# Fitting a minibinder to Cmr5

The binder covers a mostly helical surface of Cmr5, a bacterial protein associated with the CRISPR type III-B/RAMP module. The patch combines exposed hydrophobic side chains, including a tryptophan, with charged and polar groups on the helices and nearby loops. A 64-residue minibinder meets it with two helices and the loop that joins them.

Target sequence: MENLDLKCAEVGKAIAGSSAADVGLLKKALGVLEEQGVYALFLFLKIQRKKNSEEIPSSCEDFLRQTPKDKPLLGAGDLWDGLKKLSENLDDLLFARDLLRQVFIYALYHQQAKSGE

Starting binder sequence: MTRVEQAIAAFYRMRDRLRELAERYGLDGDEETIERAAKEVVASTVLPGLSEQEKPEYYQALQQ

Here is the predicted structure of the unmutated complex.
Amino acid sequence: MENLDLKCAEVGKAIAGSSAADVGLLKKALGVLEEQGVYALFLFLKIQRKKNSEEIPSSCEDFLRQTPKDKPLLGAGDLWDGLKKLSENLDDLLFARDLLRQVFIYALYHQQAKSGE
Amino acid sequence: MTRVEQAIAAFYRMRDRLRELAERYGLDGDEETIERAAKEVVASTVLPGLSEQEKPEYYQALQQ
Repeated sequence: MENLDLKCAEVGKAIAGSSAADVGLLKKALGVLEEQGVYALFLFLKIQRKKNSEEIPSSCEDFLRQTPKDKPLLGAGDLWDGLKKLSENLDDLLFARDLLRQVFIYALYHQQAKSGE
Repeated sequence: MTRVEQAIAAFYRMRDRLRELAERYGLDGDEETIERAAKEVVASTVLPGLSEQEKPEYYQALQQ
């Protein structure tokens, strides 16, 4: 059986390792996700101007394309078409939101641990 | 409204949404990045419905 909490932690750590990630950005991303949803989160992440900023939405995209292993939430092909299709199934959409929330919470933990040093 | 005109309208709607998102969450608004992202979304979600003759019309119209 797949351990989704561990996958969220691993993806969160990878996001926190990006030079584009900081506590401010990650808190804003969580705010967008909670207030506006998954599609808006990807829009928000794509309009970052910072160097290597594409690493963060790419990590989220890869995660959704691989998770759950037996029926990934994001299909192959174009990101925006896939997000539109994901939004057409409310249960899948809410599940994706919950997984991404956990990913960004773990990313925040890792980023805050770095700054606490 | 023609399909090309609909695509142009879709670009401006997406650009405006991205501007609102950037403003709401205190993101330093870089107009070039916002327009690039809007073009990416429209190219993905709208342009596949255009013919090969219609796509150049869309791109030319956005130059102005």

In the starting design, M14, R17, L18 and L21 of the binder's first helix gather around target L43, while binder R24 and Y25 engage target E35. The binder's loop runs past target F44, I47, Q48 and R49, and its second helix reaches target W80.

All structures and binding changes described here are computational predictions, not experimental observations. Each variant adds one mutation to the best design so far and is compared with that design.

## E40W

Binder E40, in the second helix, forms a salt bridge with target K46 and a hydrogen bond with target W80. What happens when E40W puts a large aromatic ring there?

The predicted effect is strongly negative, and the starting design stays. The variant has no reliable modelled pose, so its contacts cannot be read. Tryptophan lacks the negative charge that suits a neighboring lysine, and its bulk may also be hard to accommodate.

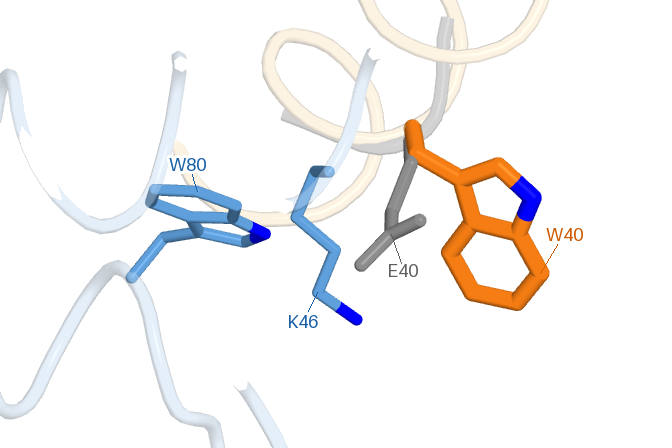
E40W is overlaid on the earlier design's pose, with the old side chain in gray, the new one in orange, and target K46 and W80 in blue. These views use one predicted model apiece and draw its polar contacts as dashes; some don't hold up in repeat predictions, and the text doesn't count them.

## D30W

In the binder's loop, D30 lies against target R49 and forms a salt bridge with it. Tryptophan can stack against arginine, so can D30W substitute one kind of attraction for another?

D30W has a strongly negative predicted effect and is dropped. Here too, the binder cannot be placed with confidence. Losing the charge pairing, crowding the target's loop and disturbing the binder's own turn are all plausible causes.

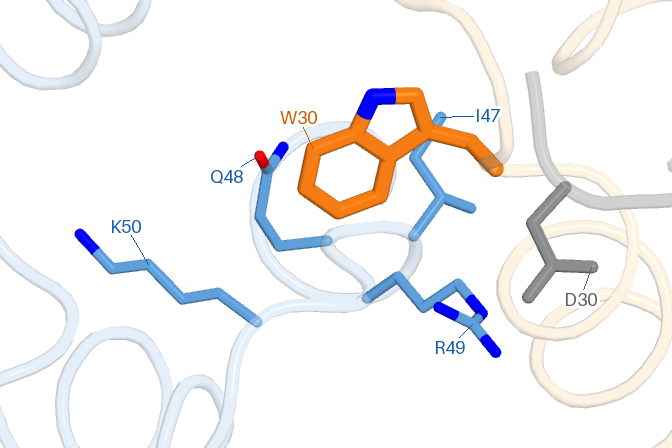
D30W is superimposed on the earlier design's pose, beside target I47, Q48, R49 and K50.

## L27Y

Binder L27, also in the loop, rests against target F44, I47 and Q48. How does this spot respond to the longer, aromatic side chain of L27Y?

The predicted effect is negative, so leucine stays. Of the three target partners, tyrosine keeps only I47, and binder L21 also loses its contact with target F44. The rigid ring probably takes up too much room for the loop to settle against this surface.

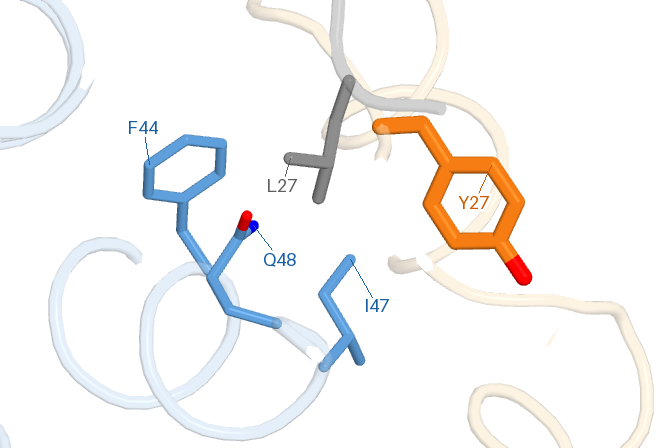
L27Y is shown with target F44, I47 and Q48.

## A22N

Binder A22, in the first helix, only grazes target I47. What does the polar amide introduced by A22N do here?

Its predicted effect is negative, and the mutation is not kept. Asparagine makes the same faint contact, but binder R17 loses target L43 and binder L27 loses target Q48. Asparagine is less suited to helices than alanine, so a small structural shift may account for these losses elsewhere.

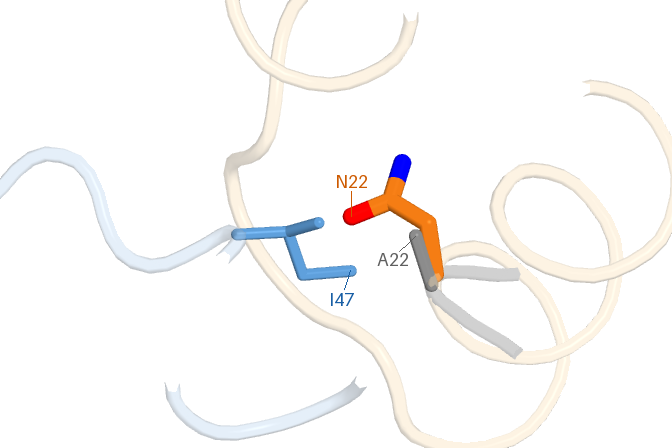
A22N is shown next to target I47.

## V41L

Binder V41, in the second helix, packs against target W80. V41L keeps the side chain hydrophobic and adds one carbon. How much does that matter?

A great deal: the predicted effect is strongly negative, and valine remains. No dependable pose emerges for the variant. A likely explanation is that the space beside the tryptophan fits valine closely and cannot take leucine's longer reach.

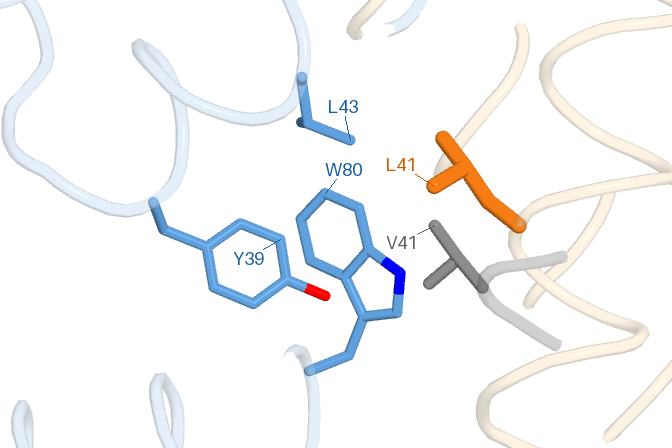
V41L is shown among target Y39, L43 and W80.

## G29A

Binder G29 sits in the loop and has no consistent contact with the target. What follows when G29A gives it a methyl group?

The predicted effect is positive, and this variant becomes the best design so far. A29 packs against target I47, while neighboring binder D28 gains a backbone hydrogen bond and a salt bridge with target R49. Alanine allows fewer backbone shapes than glycine, so it may steady the loop in a conformation that suits the target.

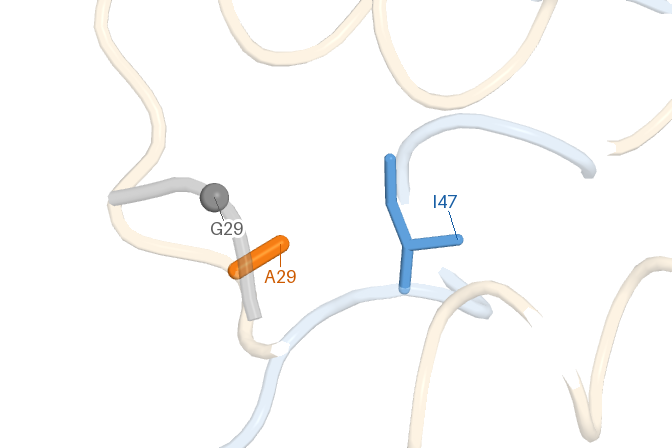
G29A is shown beside target I47.

## A37V

In the second helix, binder A37 just brushes target K46 and I47. How does the branched side chain of A37V fare?

A37V has a positive predicted effect and joins G29A in the best design so far. Valine packs against both target residues, and binder S44 gains a hydrogen bond to the backbone of target D81. The added methyl groups probably fill a gap next to the isoleucine and the hydrocarbon part of the lysine.

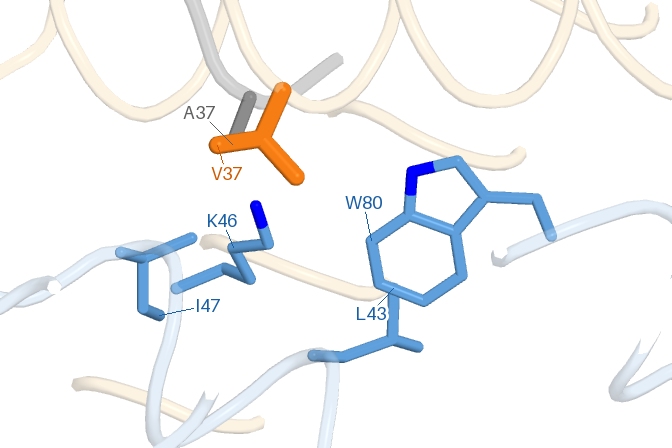
A37V is shown with target L43, K46, I47 and W80.

## S44A

Binder S44, further along the second helix, packs against target W80 and forms hydrogen bonds with target D78 and the backbone of target D81. What does removing its hydroxyl through S44A change?

The predicted effect is neutral, and serine is retained. Alanine packs against target D78 and W80 without the hydrogen bonds. Those bonds may be worth little more than the bonds to water they replace, or alanine's preference for helices may offset their loss.

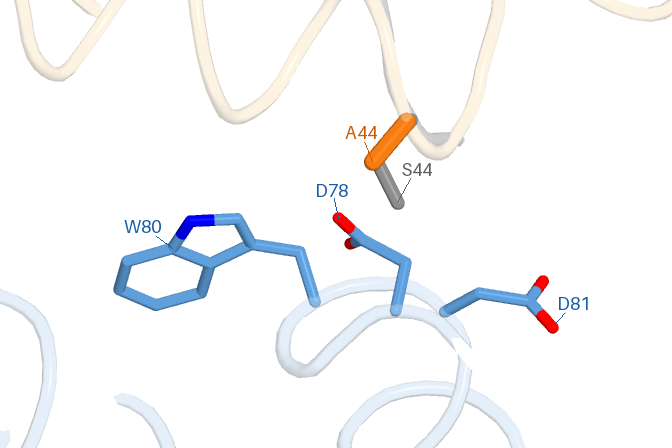
S44A is shown near target D78, W80 and D81.

## D28E

Binder D28, in the loop, forms a salt bridge with target R49. Does it matter if D28E carries the same charge on a longer side chain?

The predicted effect is negligible, so aspartate stays. Glutamate keeps the salt bridge, although binder Y25 loses its backbone hydrogen bond to target K28. The flexible arginine can presumably meet an acid of either length.

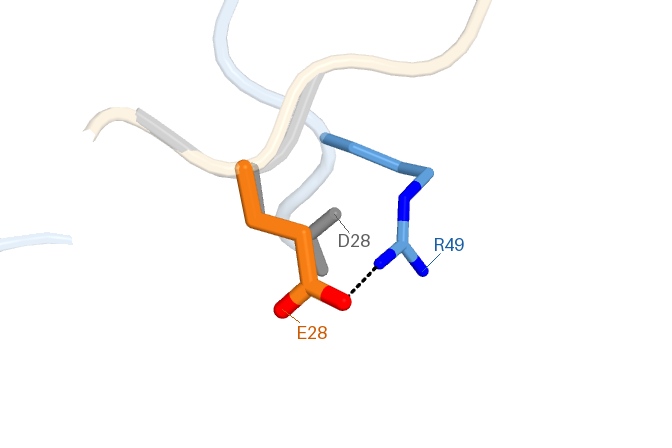
D28E is shown with target R49.

## E40M

In the best design so far, binder E40 packs against target W80 and forms a hydrogen bond with it. Methionine is similar in length, flexible and uncharged. What does E40M do?

For this variant the predicted effect is strongly negative, and glutamate remains. Methionine only skims target W80, and binder S44 loses its hydrogen bond to the backbone of target D81. Since both a bulky and a slender hydrophobic replacement fare poorly, the acidic group itself seems important, perhaps because target K46 is nearby.

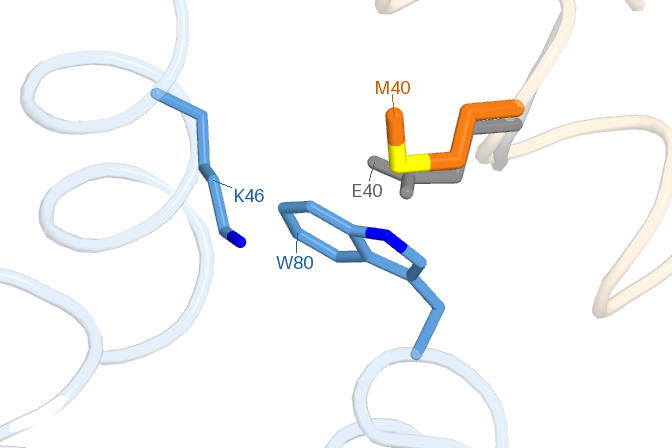
E40M is shown with target K46 and W80.

## D28S

D28S replaces the aspartate of the binder's loop with a small, uncharged serine. How much rests on that aspartate's salt bridge with target R49?

Apparently little, as the predicted effect is neutral, and the best design so far is unchanged. Serine makes only marginal contact with the arginine. Taken with D28E, this suggests that neither length nor charge is critical here, possibly because exposed salt bridges compete with water.

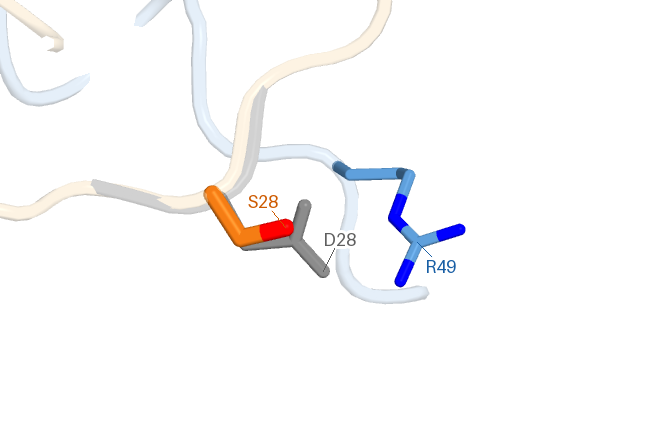
D28S is shown next to target R49.

## L27M

Binder L27 still lies against target F44, I47 and Q48. What comes of L27M, which offers a similar volume without the branch?

The predicted effect is essentially nil, and the mutation is not carried forward. Methionine keeps all of leucine's partners, while binder Y25 loses its backbone hydrogen bond to target K28. Unlike tyrosine, it can probably bend into the space that leucine occupies.

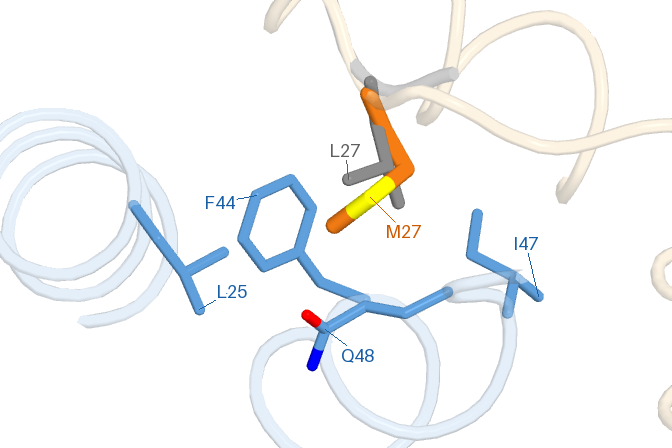
L27M is shown with target L25, F44, I47 and Q48.

## A29Y

Binder A29 packs its methyl group against target I47. How does the loop respond when A29Y replaces that methyl with a much larger side chain?

A29Y is neutral in its predicted effect, so alanine stays. Tyrosine touches target I47 and R49 only lightly. Binder I34 gains a contact with target I47, and binder R17 loses one with target L43. This position seems to tolerate bulk without profiting from it, which fits the idea that replacing glycine mainly helps the loop's shape.

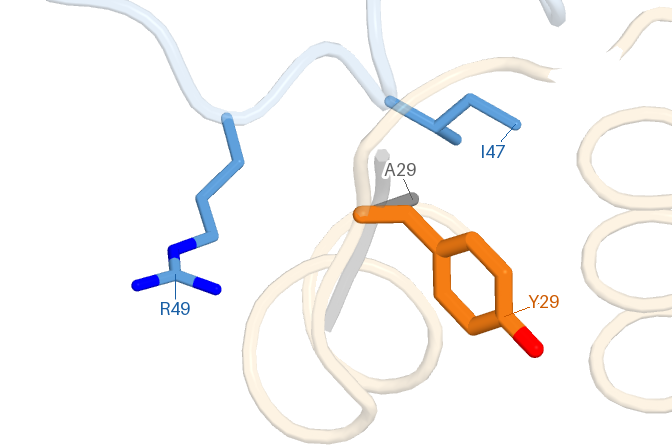
A29Y is shown beside target I47 and R49.

## L27A

L27A cuts the leucine of the binder's loop, which contacts target F44, I47 and Q48, back to a methyl group. What does the smaller side chain do to the interface?

The predicted effect is positive, and the best design so far now carries L27A/G29A/A37V. Alanine still packs against target F44 and I47. Binder Y25 gains a contact with target Q36, and binder D28 a backbone hydrogen bond to target Q48. Meanwhile, binder L21 loses contact with target V32, and binder Y25 loses its backbone hydrogen bond to target K28.

The small side chain probably lets the loop settle more comfortably. That would fit the series at this position, where tyrosine fares worse than leucine, methionine about equally and alanine better.

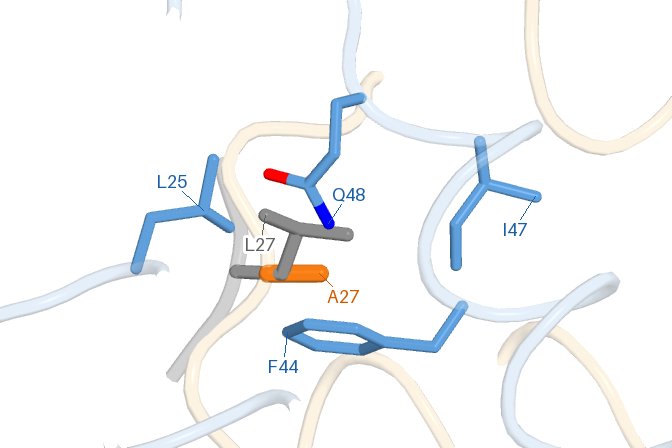
L27A is shown with target L25, F44, I47 and Q48.

## R36S

Binder R36, in the second helix, makes only slight contact with target K46. What happens when R36S removes a positive charge from near that lysine?

The predicted effect is neutral, and arginine is kept. Serine has no lasting contact with the target, and binder R17 loses its contact with target L43. Position 36 appears too peripheral for its charge to count for much.

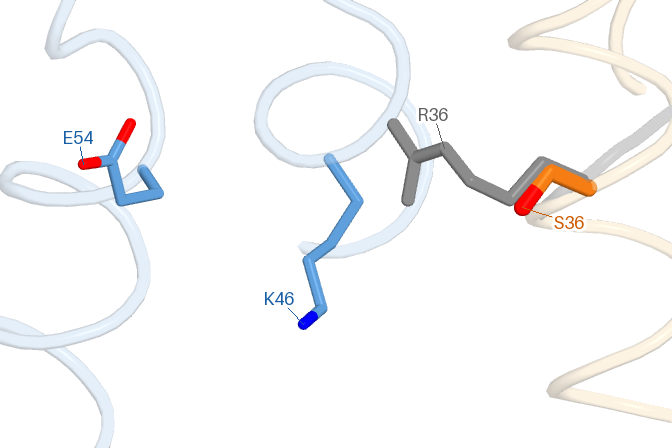
R36S is shown with target K46 and E54.

## L21Y

Binder L21, in the first helix, packs against target L43 and F44. How does the aromatic ring of L21Y suit this hydrophobic patch?

L21Y has a negative predicted effect and is set aside. Tyrosine keeps target L43 and reaches target Q36 and A40, but it loses target F44, and binder R17 comes away from target L43. The ring reaches new neighbors, yet it probably matches the contour of the patch less well than leucine.

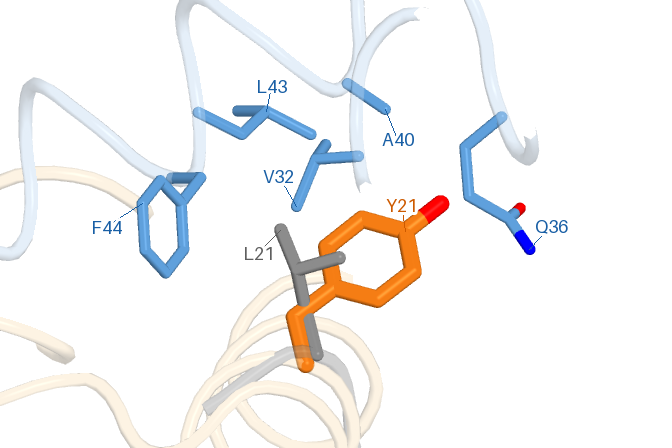
L21Y is shown among target V32, Q36, A40, L43 and F44.

## E40D

Binder E40 packs against target W80 and forms a hydrogen bond with it. E40D keeps the charge and shortens the side chain by one carbon. How does that compare?

The predicted effect is neutral, so glutamate stays. Aspartate loses the hydrogen bond and only grazes the tryptophan, while binder T45 gains a contact with target K84. The hydrogen bond therefore looks dispensable. Negative charge, which glutamate and aspartate share and tryptophan and methionine lack, is the likelier requirement.

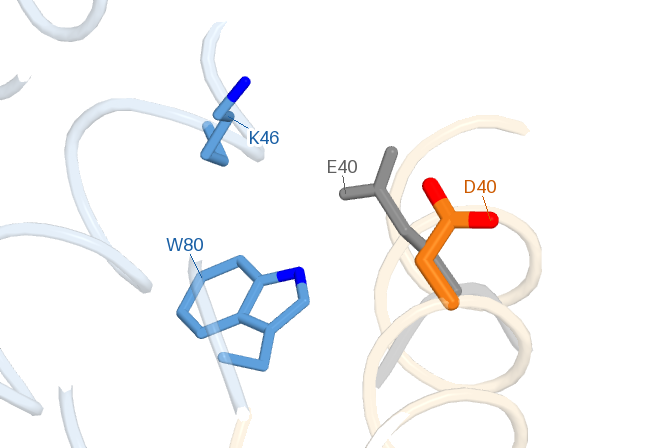
E40D is shown with target K46 and W80.

## The resulting design

The best design overall carries L27A/G29A/A37V. Together these mutations have a strongly positive predicted effect on binding relative to the start, and the interface is modelled with confidence.

Final binder sequence: MTRVEQAIAAFYRMRDRLRELAERYGADADEETIERVAKEVVASTVLPGLSEQEKPEYYQALQQ

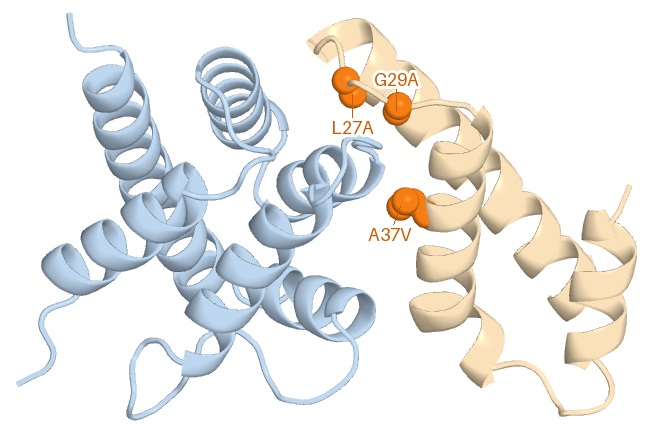
The whole final complex is shown with the target in pale blue, the binder in pale orange, and the side chains that differ from the start as orange spheres.

## What this target wants from a binder

The predictions favor closely fitting, modestly sized hydrophobic side chains around target L43, F44, I47 and W80. In the binder, that means leucine at 21, alanine at 27, valine at 37 and valine at 41. Binder M14, L18, T33 and T45 also contact these residues, and binder R24 and Y25 engage target E35, but these positions are untested.

Among the remaining binder positions, the predictions favor an acidic residue at 40, near target K46 and W80, with either glutamate or aspartate serving. They prefer aspartate to tryptophan at 30, beside target R49, and alanine to glycine at 29, where tyrosine does about as well as alanine. Positions 28, 36 and 44 tolerate the replacements tried, even when a salt bridge or hydrogen bond disappears.

The changes to avoid, according to these predictions, are tyrosine at binder position 21 or 27, asparagine at 22 and, above all, tryptophan at 30, leucine at 41, or a hydrophobic residue in place of the acid at 40.